The starting design was a 69-residue, four-helix minibinder against a PAS domain-containing protein from Kordiimonas.

Target (possibly one domain of the protein): MSSFPRDISAKIQHSLAEFSVSDVNSGNRDLLGPEASWLYDYAYRNVPTGGVPMRADLEPNDMKHLLPDVMILEPEIENGSLADIKIRLAGSRMTSFYGPVSGASLRSLNNATVVDRGFKCVAAVLTSGQPVLGHSVKMSADLPYFQVTLLFIPLVDENGKIDQIFAHFSAAPERD

Starting design: SALFFALALLNLTKDDLREILREAKESGEPMSFHEAFTEIMKLNGIFGEPGIKAVLEDEDYQEIAKEFE

Predicted structure:
Amino acid sequence: MSSFPRDISAKIQHSLAEFSVSDVNSGNRDLLGPEASWLYDYAYRNVPTGGVPMRADLEPNDMKHLLPDVMILEPEIENGSLADIKIRLAGSRMTSFYGPVSGASLRSLNNATVVDRGFKCVAAVLTSGQPVLGHSVKMSADLPYFQVTLLFIPLVDENGKIDQIFAHFSAAPERD
Amino acid sequence: SALFFALALLNLTKDDLREILREAKESGEPMSFHEAFTEIMKLNGIFGEPGIKAVLEDEDYQEIAKEFE
């Protein structure tokens, strides 16, 4: 078995995790873990109902406990369609695993599952203008085994255009 | 934990990790199962040396790895 790591890696890349994407609302807020729930409340603290947070309202010093696990994403639109996503900033946990990815395309993460999830969530945010929850549960013996939760929050510039997305990643501990 | 973050990026559970380590040990390959898992991380975009080191030193990883020593 001279190719064991490649064989397993091909299985991982071929495996499509079940992953749901939905707008955040009062009925699904409970899927946000405590950190993502805090971030949602923080980002929308001064936002009128139906509005979108401004980038200028997010102060890094208020969010130190979250910063390792966040990215700021810039969607790139061509001919009315999402063509690419640039990583403007990446938290220290992301850079410790992926290296210095700021300024690079999301595709540079070289993980088809992560990239596909990122594109789906960004597209959903751009379509609805609403914060988006991405969620997966990996099952073992009919019980939830492992949870991944993504929160994507649209940010507007001073002209009201959504030009960035604040993304947070969390993984819940396994349940026995 | 560094292990949980890596597993989330790989879309793997702890049981998936156990199966990987078992298969690596049973394969008869000259590389250790620690080296095999490191290569799997790199093939899936986890290139950062600090992140890989943190995973291999993680107490949860070490506890699982002891099952195959």
């Amino acid at each position: 078995m001279s190719s064991f790591p490649r064989d397993i890696s091909a299985k991982i890349q071929h495996s499509l995790a079940e992953f749901s994407v939905s707008d955040v609302n009062s009925g699904n807020r409970d899927l946000l873990g405590p950190e993502a729930s805090w971030l949602y409340d923080y980002a929308y603290r001064n936002v009128p109902t139906g509005g979108v947070p401004m980038r200028a309202d997010l102060e890094p010093n208020d969010m130190k406990h979250l910063l390792p696990d966040v990215m700021i994403l810039e969607p790139e639109i061509e001919n009315g369609s999402l063509a690419d996503i640039k990583i403007r900033l990446a938290g220290s946990r992301m850079t410790s695993f992926y290296g210095p990815v700021s300024g690079a395309s999301l595709r540079s993460l070289n993980n088809a599952t992560v990239v596909d999830r990122g594109f789906k969530c960004v597209a959903a945010v751009l379509t609805s203008g609403q914060p988006v929850l991405g969620h997966s549960v990996k099952m073992s013996a009919d019980l939830p085994y492992f949870q991944v939760t993504l929160l994507f929050i649209p940010l507007v510039d001073e002209n009201g255009k959504i030009d960035q997305i604040f993304a947070h990643f969390s993984a819940a501990p396994e349940r026995d | 934990s560094a292990l949980f973050f890596a597993l989330a990026l790989l879309n793997l559970t702890k049981d998936d990790l156990r199966e990987i380590l078992r298969e690596a040990k049973e394969s008869g390959e000259p590389m250790s199962f620690h080296e095999a898992f490191t290569e799997i991380m790199k093939l899936n975009g986890i290139f950062g040396e600090p992140g890989i080191k943190a995973v291999l030193e993680d107490e949860d990883y070490q506890e699982i790895a002891k099952e195959f020593e």

All structures and binding effects described here were computed, and none was measured.

Binder helix 1 laid F5, A6, A8 and L9 against a largely hydrophobic patch that included target M94, F97, Y98 and F169. The loop after helix 3 and the start of helix 4 made backbone hydrogen bonds to target F97 and S96. Helices 2 and 3 held the target's N-terminal helix around F4, P5 and I8.

## Step 1: A8->Y

Judged against the starting design, A8->Y diminished predicted binding. This helix 1 alanine had rested against target F169, and the tyrosine variant could not be placed reliably. The ring may have been too large for a space that suited a methyl group.

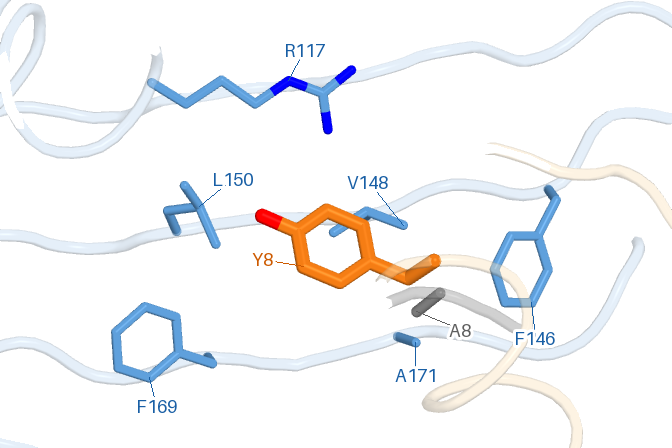
Binder A8->Y near target R117, V148 and F169, with the old side chain gray, the new one orange and target residues blue. Only one of the repeated predictions is pictured each time, with dashes for its possible hydrogen bonds; the text counts only contacts that most of the models share.

## Step 2: E39->A

Predicted binding after E39->A was greatly reduced. The glutamate, in helix 3, had lain against target P5. Alanine may have been too short to cover the proline ring, though there was no dependable model of the complex to confirm this.

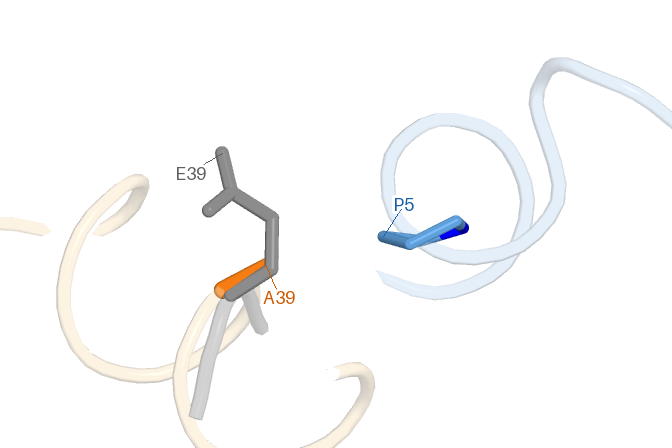
Binder E39->A beside target P5, with the variant laid onto the earlier pose.

## Step 3: I46->V

The loop replacement I46->V weakened modelled binding. Isoleucine had touched target F97, while the valine variant's position was uncertain. Being one carbon shorter, valine perhaps gave up hydrophobic contact and offered nothing in exchange.

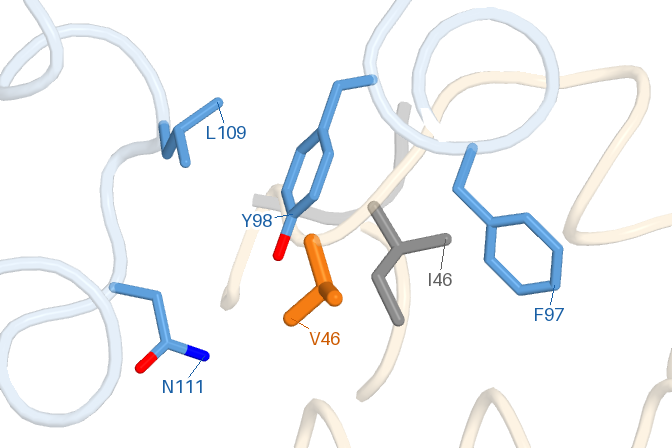
Binder I46->V, overlaid on the earlier pose, near target F97, Y98 and L109.

## Step 4: E29->D

The complex bearing E29->D was predicted to be far looser than with the running best. This loop glutamate had only grazed target S2, and no reliable arrangement emerged with aspartate, which keeps the charge on a shorter side chain. So faint a contact did not explain so large a loss.

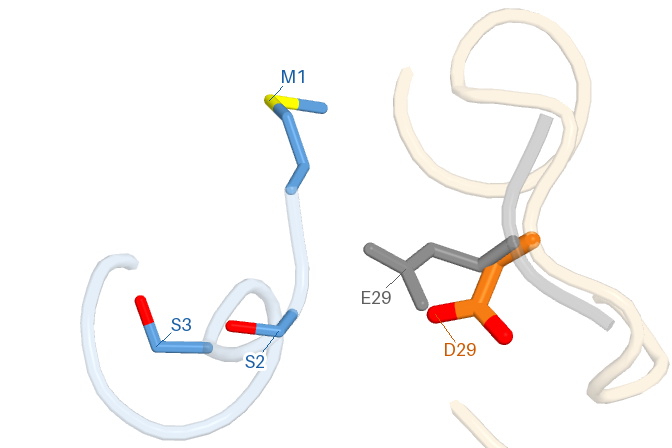
Binder E29->D, overlaid on the earlier pose, near target M1, S2 and S3.

## Step 5: F5->N

Against the running best, F5->N sharply diminished computed binding. The helix 1 phenylalanine had nestled among target R93, M94, F97 and F169, and the variant found no convincing fit. A small, polar asparagine probably could not fill that hydrophobic site.

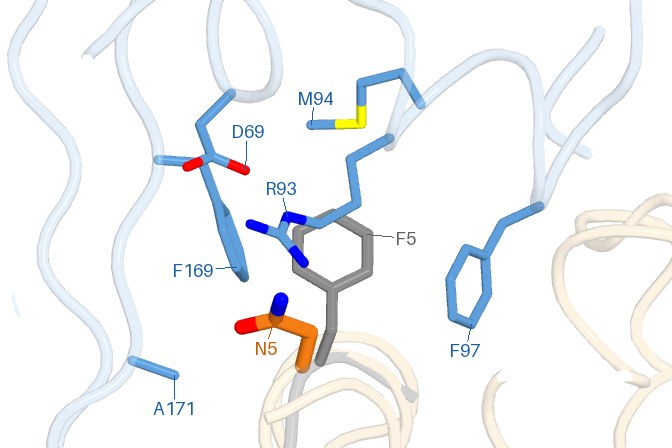
Binder F5->N, overlaid on the earlier pose, among target R93, M94, F97 and F169.

## Step 6: I46->K

Predicted binding after I46->K was greatly improved, and this variant became the running best. The loop residue left target F97 and lay against target N110, a polar neighbour plausibly suited to lysine's long chain and charged tip.

Elsewhere, binder A8 gained a backbone hydrogen bond to target R117 and contact with V148, and binder L9 reached target V114. Binder I40 lost contact with target P5, while binder N44 and F47 lost backbone hydrogen bonds to target N111 and F97, respectively. The benefit may have come partly from this wider reseating.

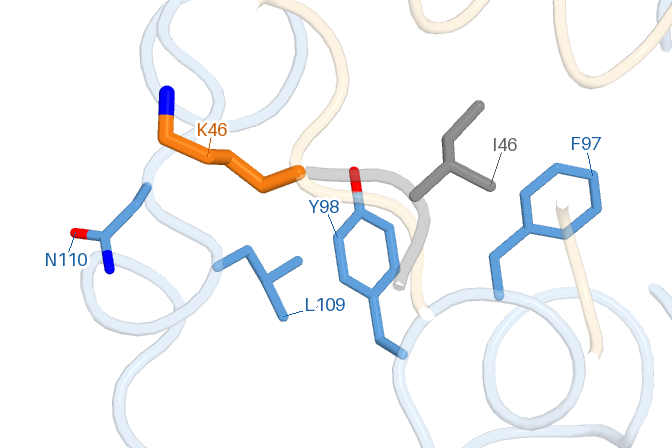
Binder I46->K near target F97, Y98, L109 and N110.

## Step 7: L43->E

In helix 3, L43->E left modelled binding about the same and was not kept. Leucine had leaned on target R6 and S9, whereas glutamate held no lasting contact. The new contacts of binder A8 and L9 disappeared, but binder N11 and D16 engaged target K11, and binder L12 met target I8. These shifts may have cancelled out.

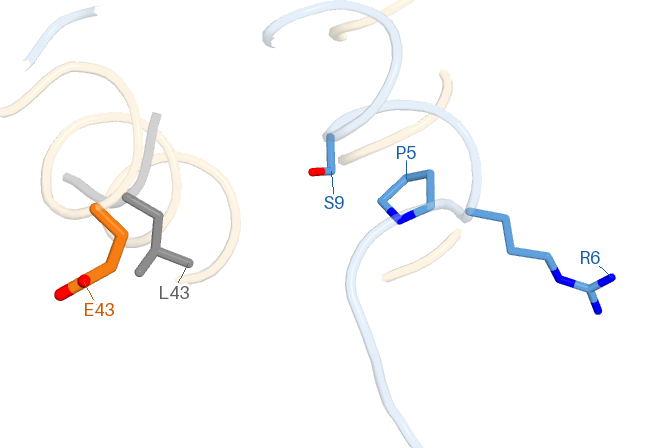
Binder L43->E beside target P5, R6 and S9.

## Step 8: L9->V

With L9->V, the computed complex was much looser than with the running best. This helix 1 leucine had touched target F97 and V114 and made a backbone hydrogen bond to N111. Valine kept only V114, and the binder also lost hydrogen bonds to target R117 and S2. Valine's shorter reach and lower helix preference could both have contributed.

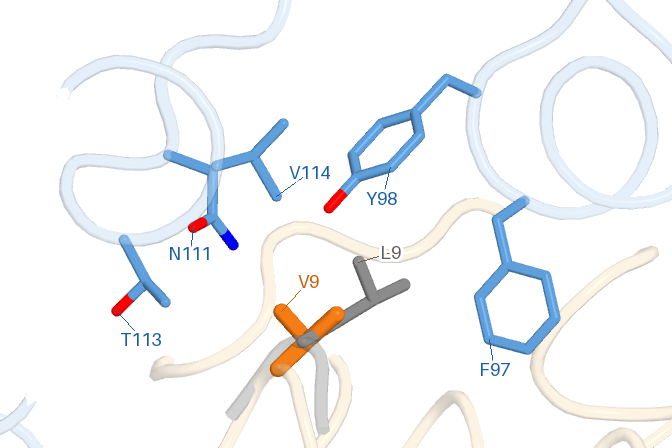
Binder L9->V near target F97, N111 and V114.

## Step 9: F47->V

Judged against the running best, F47->V greatly diminished predicted binding. The loop phenylalanine had sat against target F97 and Y98, and the variant had no trustworthy placement. Valine presumably lacked the broad surface needed to span both aromatic rings.

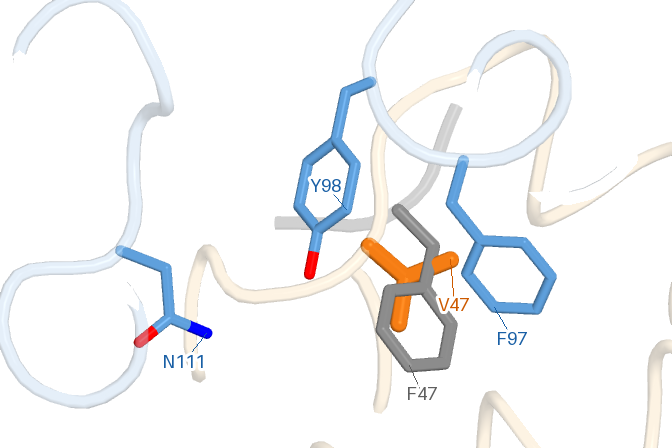
Binder F47->V near target F97, Y98 and N111.

## Step 10: G45->T

Expected binding after G45->T fell steeply. At the end of helix 3, the glycine backbone had hydrogen-bonded to target Y98 and N111. How the variant sat was unresolved. Glycine often ends helices with backbone angles that threonine adopts poorly, so the replacement may have distorted this turn.

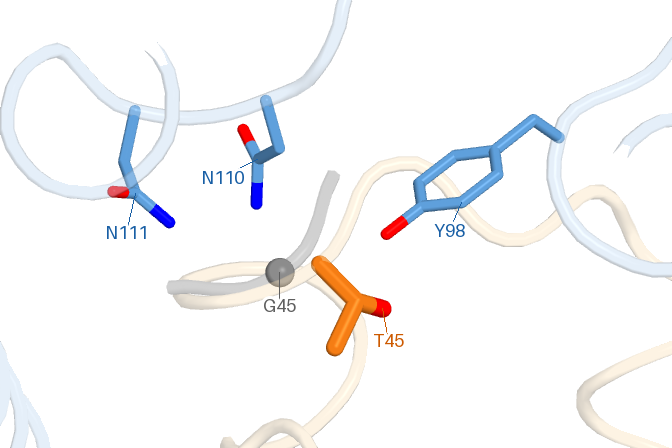
Binder G45->T near target Y98, N110 and N111.

## Step 11: F4->I

In binder helix 1, F4->I greatly weakened predicted binding. Phenylalanine had covered target A171 and P173, but isoleucine reached only A171. Aromatic rings stack well on proline, which suggests why the loss mattered. Binder E19 gained a salt bridge to target K11, while a hydrogen bond to target K138 and contacts with target P5 were lost.

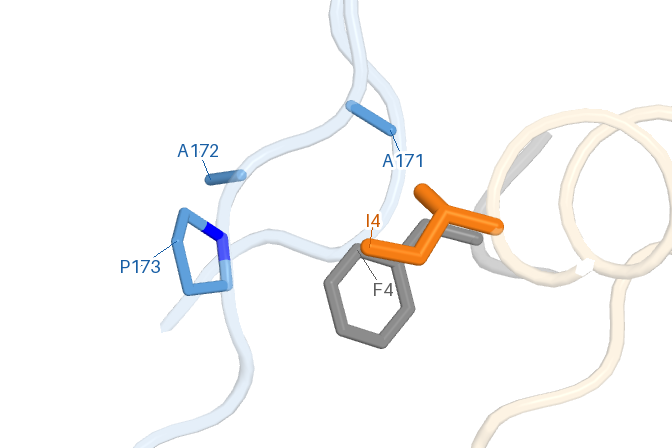
Binder F4->I beside target A171, A172 and P173.

## Step 12: L7->F

The complex bearing L7->F was modelled as far looser than with the running best. The helix 1 leucine had merely brushed target Q147. The new ring met target F146, as did binder F4, and binder E19 paired with target K11. However, hydrogen bonds from binder A8, N11 and L12 to target R117, K138 and Q147 were lost, suggesting that the added bulk shifted this segment.

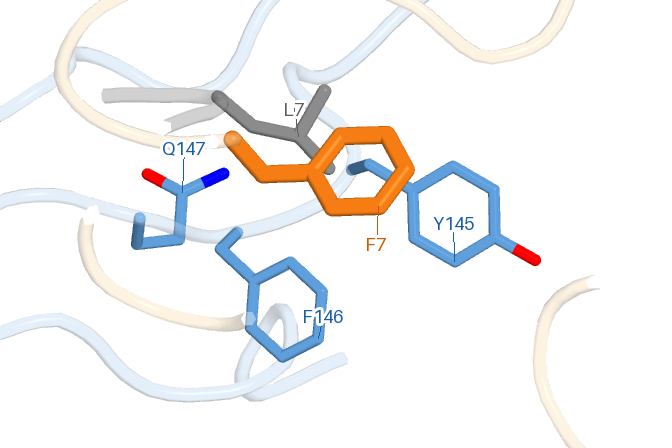
Binder L7->F beside target Y145, F146 and Q147.

## Step 13: F4->V

Compared with the running best, binder F4->V gave much poorer predicted binding. The ring that had covered target A171 and P173 was gone, and the variant could not be positioned with confidence. As with isoleucine, a smaller branched side chain seemed a poor substitute.

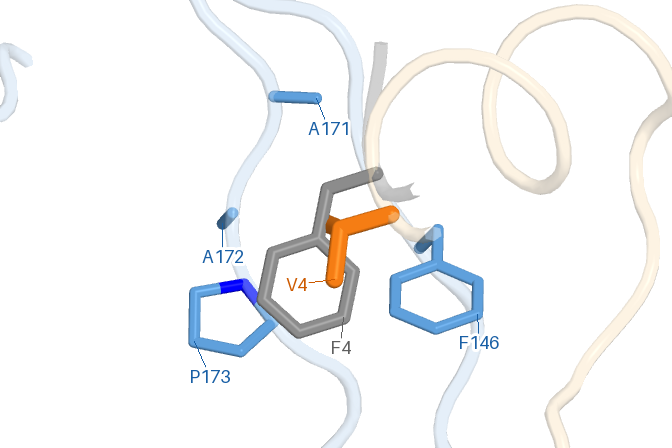
Binder F4->V near target F146, A171 and P173.

## Step 14: A8->W

Computed binding after A8->W was severely reduced. In the running best, this alanine touched target V148 and its backbone hydrogen-bonded to target R117. Tryptophan yielded no reliable bound structure. Together with the tyrosine result, this suggested too little room for a large ring.

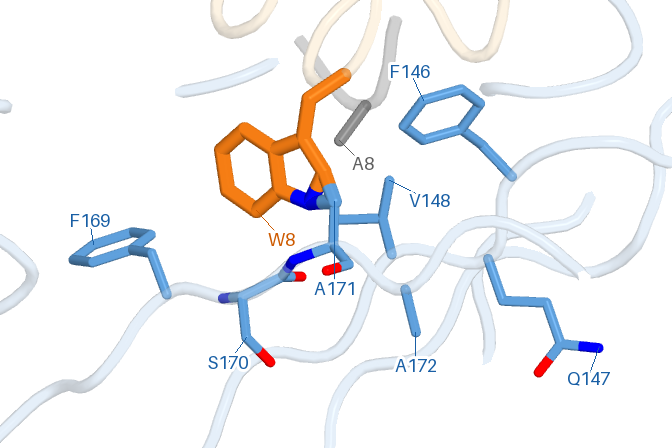
Binder A8->W near target F146, V148 and F169.

## Step 15: A24->F

In helix 2, A24->F strengthened predicted binding and joined K46 in the running best. Both alanine and phenylalanine touched target F4, but the ring probably buried more of that aromatic side chain. Binder I20 now also reached target F4, and binder I40 regained target P5, consistent with a snugger hold on the N-terminal helix.

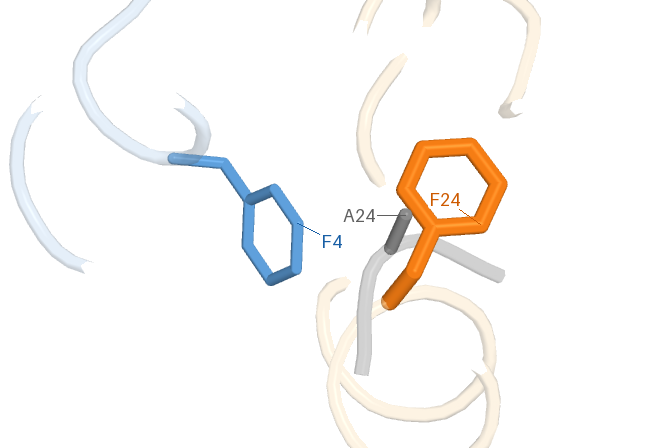
Binder A24->F beside target F4.

## Step 16: F47->Y

With F47->Y, the predicted complex was far looser than with the running best, and the replacement was dropped. Tyrosine kept contact with target F97 and added a backbone hydrogen bond to it, but lost target Y98. Binder A8 and N11 lost hydrogen bonds to target R117, and N11 traded target K138 for the backbone of S15. The extra hydroxyl may have fitted poorly and shifted the binder.

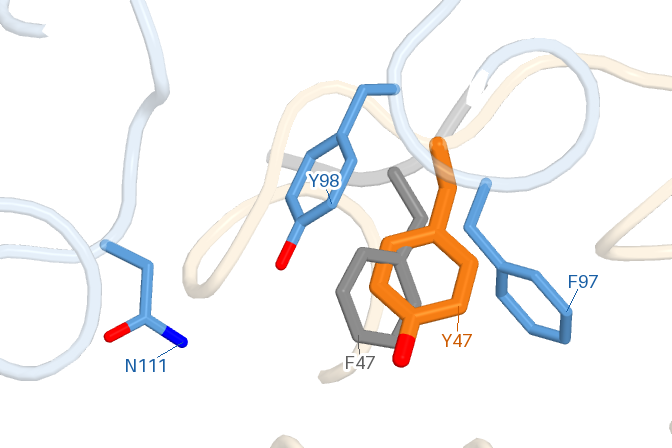
Binder F47->Y near target F97, Y98 and N111.

## The final design and what the target wants

The best design overall carried I46->K and A24->F and was predicted to bind far better than the start, with a confidently modelled interface.

Final design: SALFFALALLNLTKDDLREILREFKESGEPMSFHEAFTEIMKLNGKFGEPGIKAVLEDEDYQEIAKEFE

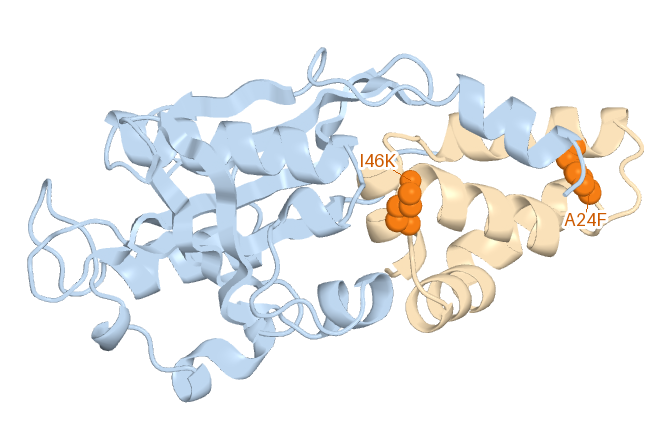
The whole final complex, with the target pale blue, the binder pale orange and the side chains from I46->K and A24->F as orange spheres.

The predictions favored large hydrophobic side chains around target F97 and Y98, supplied by binder F5, L9 and F47, and phenylalanine at binder position 4 against target P173. Along the target's N-terminal stretch, they favored binder F24 against target F4 and keeping the glutamates at binder positions 29 and 39. At the turn after helix 3, they favored glycine at 45 and lysine at 46, reaching toward target N110. Binder position 43 tolerated either leucine or glutamate.

They disfavored aromatic rings at binder positions 7 and 8, smaller branched side chains at 4, 9, 46 and 47, a small polar residue at 5, and even an added hydroxyl at 47.